Side-chain changes in a nanobody against a TfoX N-terminal domain-containing protein

The target was a TfoX N-terminal domain-containing protein from Alphaproteobacteria.

Target sequence: MAIDEELSARVRDRLEGLEGLGEKKMFGGLCFLVNGHMVVAVSRRKSGEGSYLFRIGKENADAAKKLGRSEPMVHGGRKMSGFYYVDADDVSDAHFEEWISVAVENAFSLPPKA

Starting nanobody, numbered sequentially along the chain: QWQLVESGGGLVQAGGSLRLSCTASGRHFTFFAMGWYRQTAGNEREWVAFISVYRVTKYADSVKGRFTISRDNAKNTVYLQMNSLKPEDTAVYYCARVKGRGPPLSNIDYWGQGTPVTVSS

Computed backbone of the complex, before any changes:
């Protein structure tokens, strides 16, 4: 995977000016953080599919259910609570705004990291 | 960076209603939970209501069923509809930006100046 500049720019523009904002290059993608906590990771597969991985926190599972069109993150056969994959090419602008807002709120609810 | 300005307070008879408004000046209103707190003379600020970015609401037991918090993200505004008011609701009401979840005052990073509410018996 390579960093998708268009998708990354979309997220960066939306988060611009937010206190504690940071970025970290991850394997093939770009992760946006607030006070050291992941908000969203952006990637694109070689086959062309763009993906957001939102961290909204386990307390917000009902929001993910109501928003729909998402898959819980699974690692080693286990669901990773509070992490959701969303198809970047399918998500509406309105749903993108709701996903990112819940993810930012979650990051601010956690104790700051270095 | 942020200012919070409350309005809508005043004098009302017991059993009456008031609607408080709080307008935020600052960026990224949609990224923050908001709350209402109140304070009587000689006491610490008391949590009243909370609304998340996804409009999940929570209320103090003393106001459940009588008060409703809401938000209008297009206007950067949060509201508190107060019905069936009682003399014990008399206080200065403060709007707050919440970093984190729930009522602890340590989660508040911006306060409004307050709007007084008096409920006469």
């Amino acid at each position: 995977m390579a960093i998708d500049e268009e998708l990354s720019a979309r997220v960066r523009d939306r988060l611009e000016g937010l206190e504690g904002l940071g970025e970290k290059k991850m394997f093939g993608g770009l992760c946006f953080l607030v006070n050291g906590h992941m908000v969203v990771a952006v990637s694109r597969r070689k086959s062309g599919e763009g993906s957001y991985l939102f961290r909204i926190g386990k307390e917000n599972a009902d929001a993910a259910k109501k928003l729909g069109r998402s898959e819980p993150m699974v690692h080693g056969g286990r669901k990773m609570s509070g992490f959701y994959y969303v198809d970047a090419d399918d998500v509406s602008d309105a749903h993108f705004e709701e996903w990112i807002s819940v993810a930012v709120e979650n990051a601010f609810s956690l104790p700051p990291k270095a | 960076q942020w200012q919070l300005v409350e309005s809508g307070g005043g004098l009302v008879q017991a059993g009456g209603s008031l609607r408080l408004s709080c307008t935020a000046s600052g960026r990224h209103f949609t990224f923050f939970a908001m709350g209402w707190y109140r304070q009587t003379a000689g006491n610490e600020r008391e949590w009243v209501a909370f609304i998340s970015v996804y409009r999940v609401t929570k209320y103090a037991d003393s106001v459940k069923g009588r008060f409703t918090i809401s938000r209008d993200n297009a206007k950067n505004t949060v509201y508190l509809q107060m019905n069936s008011l009682k003399p014990e609701d008399t206080a200065v009401y403060y709007c707050a930006r919440v970093k984190g979840r729930g009522p602890p005052l340590s989660n508040i990073d911006y306060w409004g100046q307050g709007t007084p509410v008096t409920v006469s018996s």

All structures and binding outcomes described here are computational estimates, and none has been measured.

The first variant, His28Phe/Phe31Ile, had lower predicted affinity than the starting design. In the nanobody's CDR1 loop, His28 had hydrogen-bonded to the backbone of target Glu16 and rested against Leu18, while Phe31 lay among target Arg14, Leu15, Leu18, Ile100, Ser101 and Val104. Phenylalanine cannot supply that hydrogen bond, and isoleucine may fill the largely nonpolar pocket poorly. The variant could not be placed reliably, and neither change could be blamed alone.

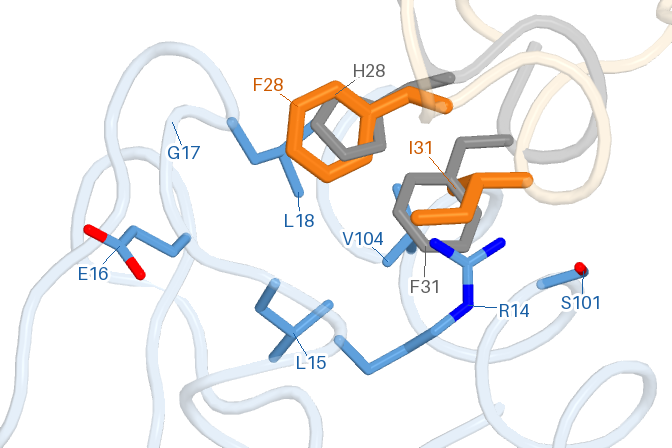
His28Phe/Phe31Ile near target Glu16, Leu18 and Val104, with old side chains gray, new ones orange and target residues blue. Throughout, dashed lines are the polar contacts of just the one model drawn; the text follows the consensus of the predictions, so the two can differ.

Ala33Leu, also in CDR1, was predicted to be tolerated. Both side chains only grazed target Glu105, so the added bulk apparently found little to engage. The starting design remained the incumbent.

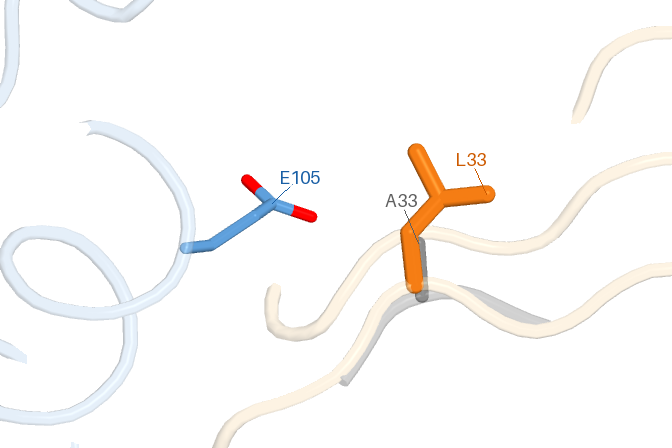
Ala33Leu beside target Glu105.

Arg27Gln/Val53Ala was predicted to destabilize the complex. Arg27 in CDR1 had hydrogen-bonded to the backbone of target Glu16. Val53 in CDR2 had sat against Ser101, Val102 and Glu105 on a target helix, bonding to Glu105 through its backbone. Alanine would cover less of that helix, although with two changes and no dependable model the cause stayed uncertain.

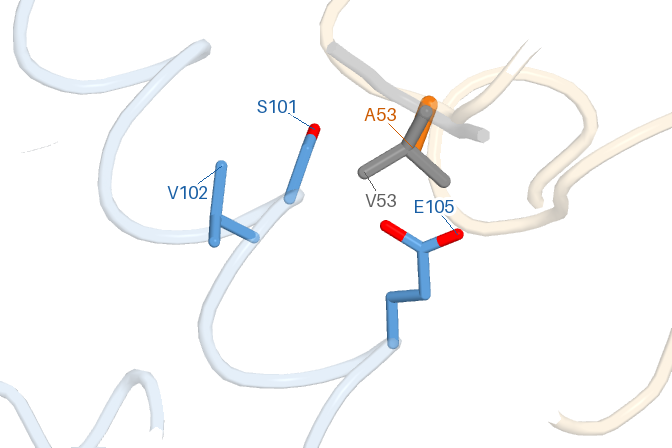
Val53Ala with target Ser101, Val102 and Glu105.

With Thr30Trp/Val53Phe, the modelled interaction became far weaker, and no convincing binding arrangement emerged. Thr30 in CDR1 had made a hydrogen bond to target Arg14. Both changes put large rings where compact side chains already met the target, making crowding a plausible explanation.

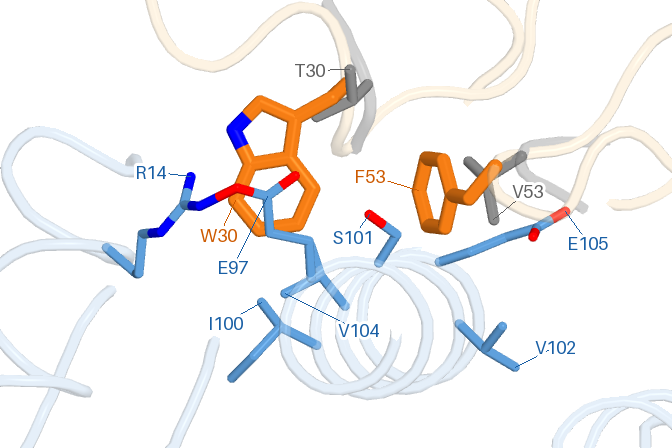
Thr30Trp/Val53Phe with target Arg14, Glu97, Ser101 and Glu105.

Arg97Glu/Arg101Leu, in CDR3, left predicted affinity about level and was not kept. Position 97 gave up only a marginal contact with target Glu19. Arg101 had formed a salt bridge to target Glu59 and hydrogen bonds to Asn106 and Ser109, whereas leucine leaned on target Glu105. Elsewhere, binder Tyr54 lost contact with target Glu98, but binder Arg27 gained a salt bridge to target Asp13 and hydrogen bonds to Asp13 and Arg14, which may have offset the losses.

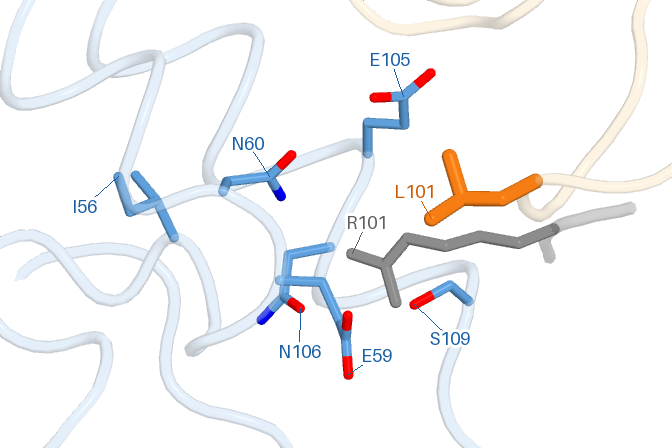
Arg101Leu among target Glu59, Glu105, Asn106 and Ser109.

Ser52Thr/Tyr54Ala, in CDR2, was predicted to be advantageous and became the incumbent. Threonine, like serine, just brushed target Glu105. Tyr54 had lain against target Ala63, Lys66, Glu98 and Val102, whereas alanine scarcely reached Ala63. The contacts did not explain the gain, but the tyrosine's packing was evidently dispensable in this pairing.

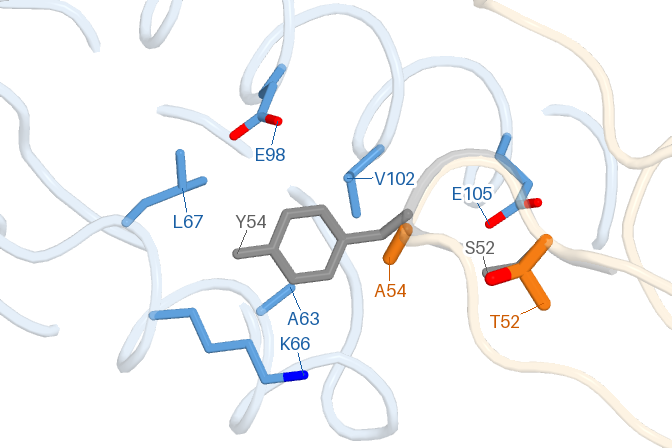
Ser52Thr/Tyr54Ala with target Ala63, Lys66, Glu98, Val102 and Glu105.

Against this new incumbent, Phe31Leu/Lys99Tyr had much lower predicted affinity. Lys99 in CDR3 had formed a salt bridge with target Glu19 while lying against Phe108. Tyrosine removed that charge, and leucine replaced the flat ring in the pocket with a smaller, branched group. Either could have mattered, and the bound structure was too uncertain to inspect.

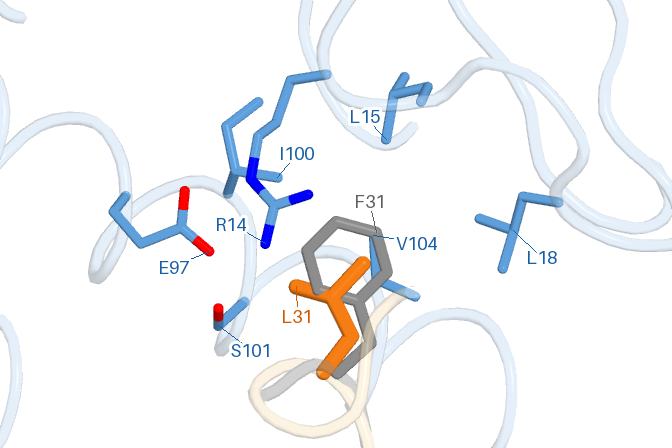
Phe31Leu, laid onto the earlier design's pose, among target Leu15, Leu18, Ile100 and Val104.

The single CDR3 change Gly100Met weakened the modelled interaction. Glycine had skimmed target Glu105, Phe108 and Ser109, while methionine settled against Glu98 and Val102, farther along the helix. The binder lost the Lys99 salt bridge to target Glu19, along with hydrogen bonds from its Thr30 backbone to target Ser101 and from its Arg101 to target Ser109. Accommodating methionine seemed to shift the binder at the expense of these polar contacts.

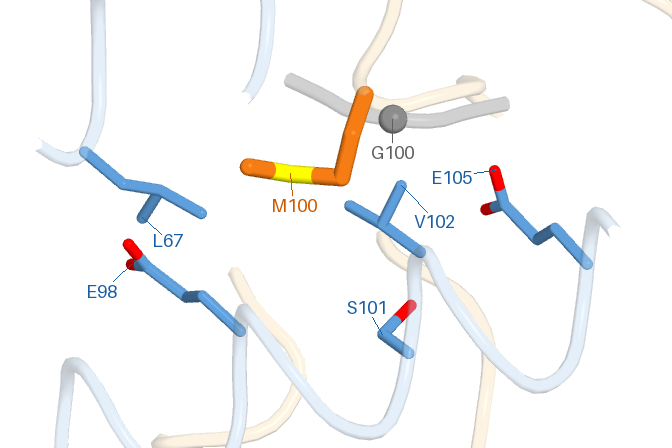
Gly100Met near target Glu98 and Val102, with the old binder laid onto the new pose.

Lys99Arg/Gly100Tyr was predicted to be damaging. Arginine kept the positive charge but not the salt bridge to target Glu19, and made only glancing contact with Phe108 and Ser109. Tyrosine hardly reached target Ser109, and the backbone of binder Thr30 lost its bond to target Ser101. Charge at position 99 was thus insufficient, at least beside a bulky neighbor.

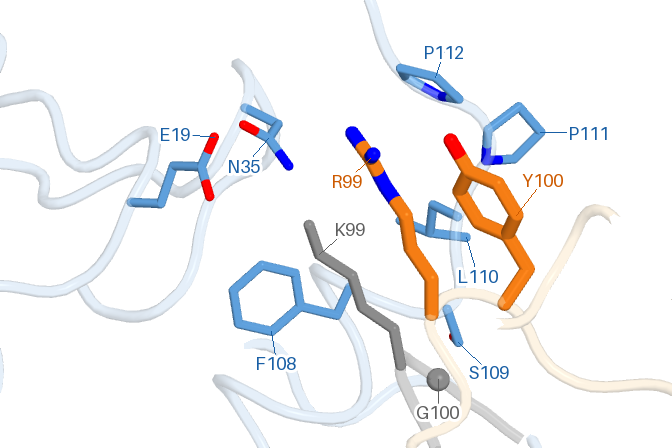
Lys99Arg/Gly100Tyr with target Glu19, Phe108 and Ser109.

For Phe32Trp/Arg101Asn, predicted affinity was lower. Tryptophan preserved the CDR1 contact with target Phe108. Arg101 had both touched and hydrogen-bonded to target Ser109, whereas the shorter asparagine only skirted Glu59 and Ser109. Lost contact may have contributed, but leucine had been tolerated here in another pairing, and the larger ring at position 32 could also have been responsible.

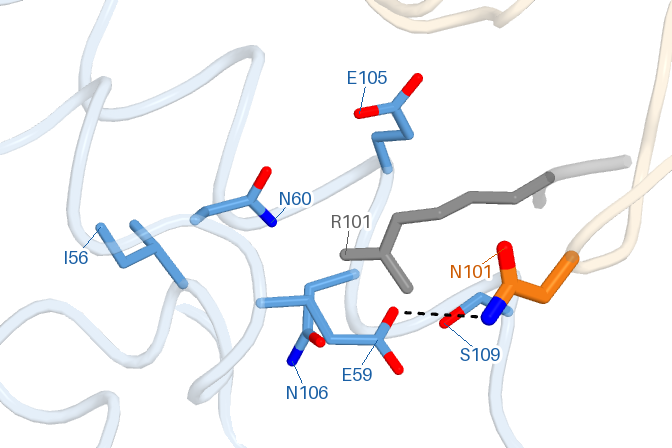
Arg101Asn near target Glu59, Glu105 and Ser109.

Phe31His/Lys99Arg was predicted to destabilize the complex severely, leaving no trustworthy placement. Histidine is aromatic but smaller and more polar than phenylalanine, probably a poor match for target Leu15, Leu18, Ile100 and Val104. Arginine may also have disturbed the pairing with target Glu19.

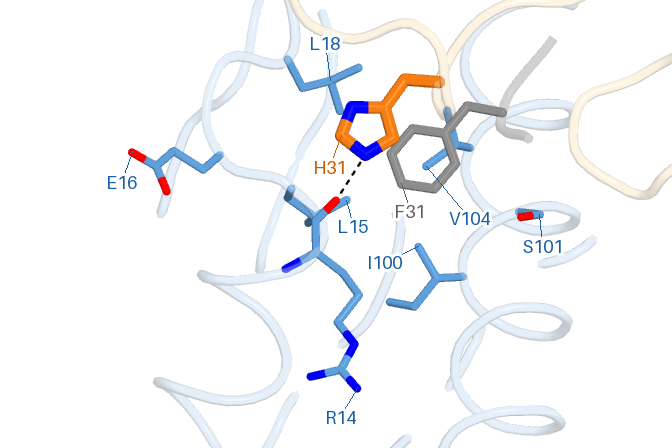
Phe31His among target Leu15, Leu18, Ile100 and Val104.

Lys99Asn/Gly100Glu made the modelled interaction much weaker. Asparagine removed the charge that had paired with target Glu19, and glutamate introduced a negative one where glycine had approached target Glu105. Repulsion from this acidic surface was a reasonable inference, although no reliable structure was available to support it.

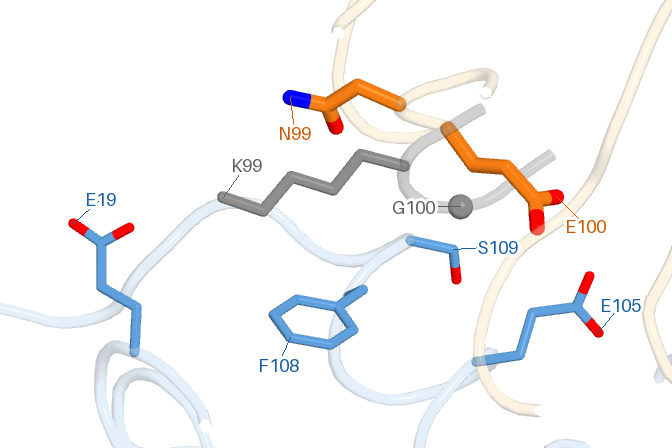
Lys99Asn/Gly100Glu with target Glu19, Glu105, Phe108 and Ser109.

Val53Arg alone was predicted to be highly damaging, and the nanobody's position on the target became uncertain. Nearby glutamates might seem to invite arginine, but valine had fitted closely against target Ser101, Val102 and Glu105. A long, charged side chain probably could not preserve that fit together with the backbone hydrogen bond to Glu105.

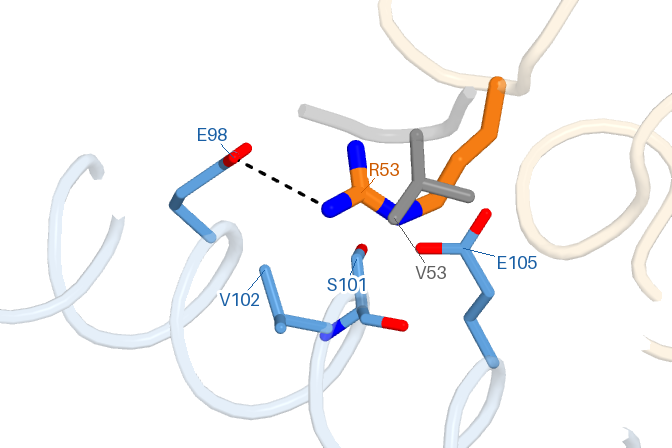
Val53Arg with target Glu98, Ser101, Val102 and Glu105.

His28Ala/Ala54Tyr sharply lowered predicted affinity and gave no credible bound model. Alanine removed the ring that had lain against target Leu15 and Leu18 and bonded to the Glu16 backbone. Tyrosine restored bulk near target Ala63. Because the starting design had accommodated Tyr54, losing His28 was the likelier main cause, though it was not tested alone.

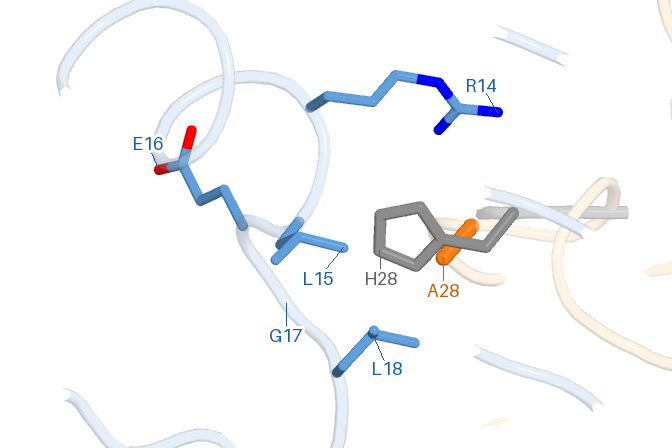
His28Ala beside target Leu15, Glu16 and Leu18.

Ala33Gly/Gly102Ser was predicted to stabilize the complex, and both changes were carried forward. Where alanine had made only faint contact, the Gly33 backbone hydrogen-bonded to target Glu105. Position 102 in CDR3 had no persistent target contact before or after, and binder Arg101 lost its bond to target Ser109. Glycine may have allowed a closer approach, or serine may have altered the loop's shape.

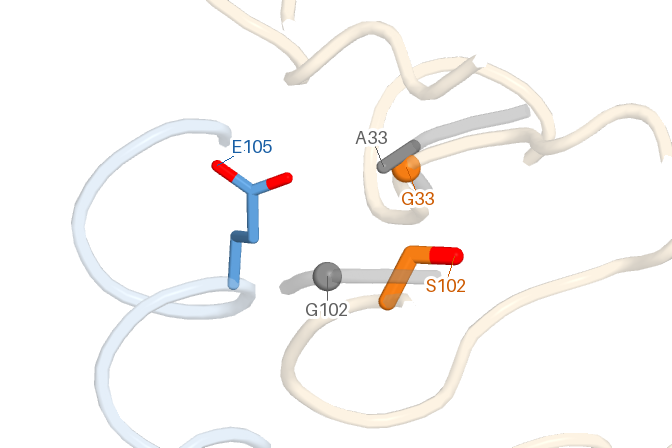
Ala33Gly/Gly102Ser with target Glu105.

Ile108Ala, in CDR3, gave higher predicted affinity and became the incumbent. Neither side chain engaged the target consistently. Binder Arg101, however, gained packing against target Glu105 and a backbone hydrogen bond to Ser109, while binder Gly33 lost its bond to Glu105. The benefit was presumably indirect, arising from how the loop settled.

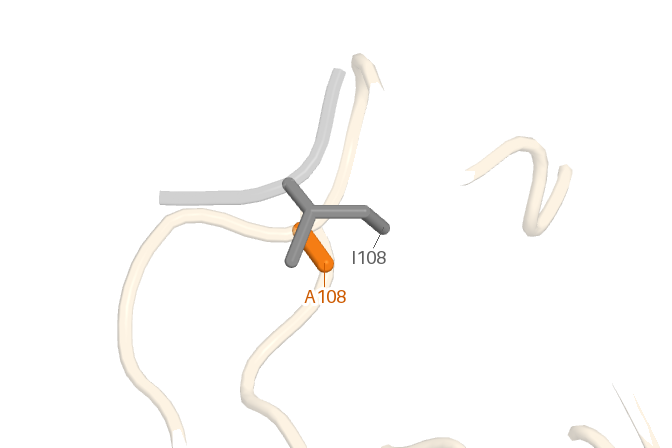
Ile108Ala, with no target residue close enough to be drawn.

Gly33Pro left the modelled interaction essentially unchanged and was not retained. Glycine by then had no steady target contact, whereas proline rested against target Glu105. The backbone bond from binder Arg101 to target Ser109 disappeared, perhaps cancelling the added packing.

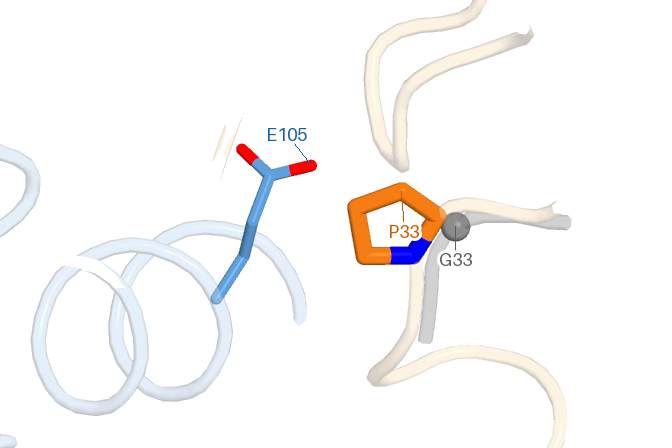
Gly33Pro beside target Glu105.

The best design overall carried Ala33Gly/Ser52Thr/Tyr54Ala/Gly102Ser/Ile108Ala. Its predicted affinity was far higher than that of the starting design, and its interface was modelled with moderate confidence.

Final sequence: QWQLVESGGGLVQAGGSLRLSCTASGRHFTFFGMGWYRQTAGNEREWVAFITVARVTKYADSVKGRFTISRDNAKNTVYLQMNSLKPEDTAVYYCARVKGRSPPLSNADYWGQGTPVTVSS

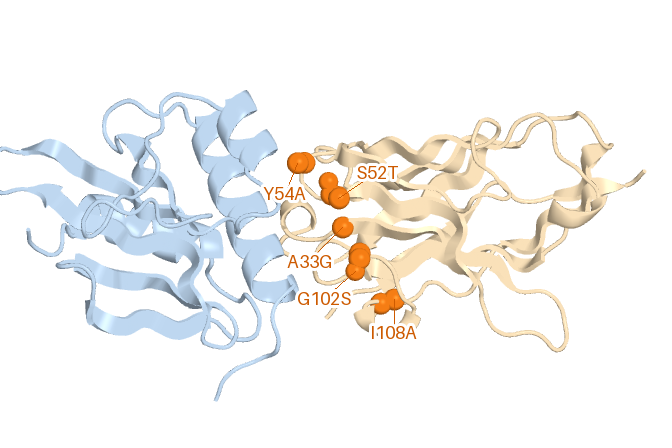
The whole final complex, with the target pale blue, the binder pale orange and side chains that differ from the start as orange spheres.

The predictions favored a nonpolar core bordered by polar contacts. Binder Phe31 occupied the pocket around target Leu15, Leu18, Ile100 and Val104, and compact Val53 met the helix at target Ser101, Val102 and Glu105. Around them, binder Arg27 and His28 bonded to the target's Glu16 backbone, and Thr30 to target Arg14, Glu97 and Ser101. Binder Lys99 paired with target Glu19 and shared target Phe108 with binder Phe32, while binder Arg101 reached target Glu59, Glu105 and Ser109. Most of these preferences rested on paired changes, and positions 33 and 101 allowed some variety.

Small residues were favored at binder positions 100 and 108 and, together with Thr52, at position 54. The predictions argued against smaller or more polar replacements for Phe31, replacing His28 or Lys99, shrinking or enlarging Val53, and placing bulk or negative charge at position 100.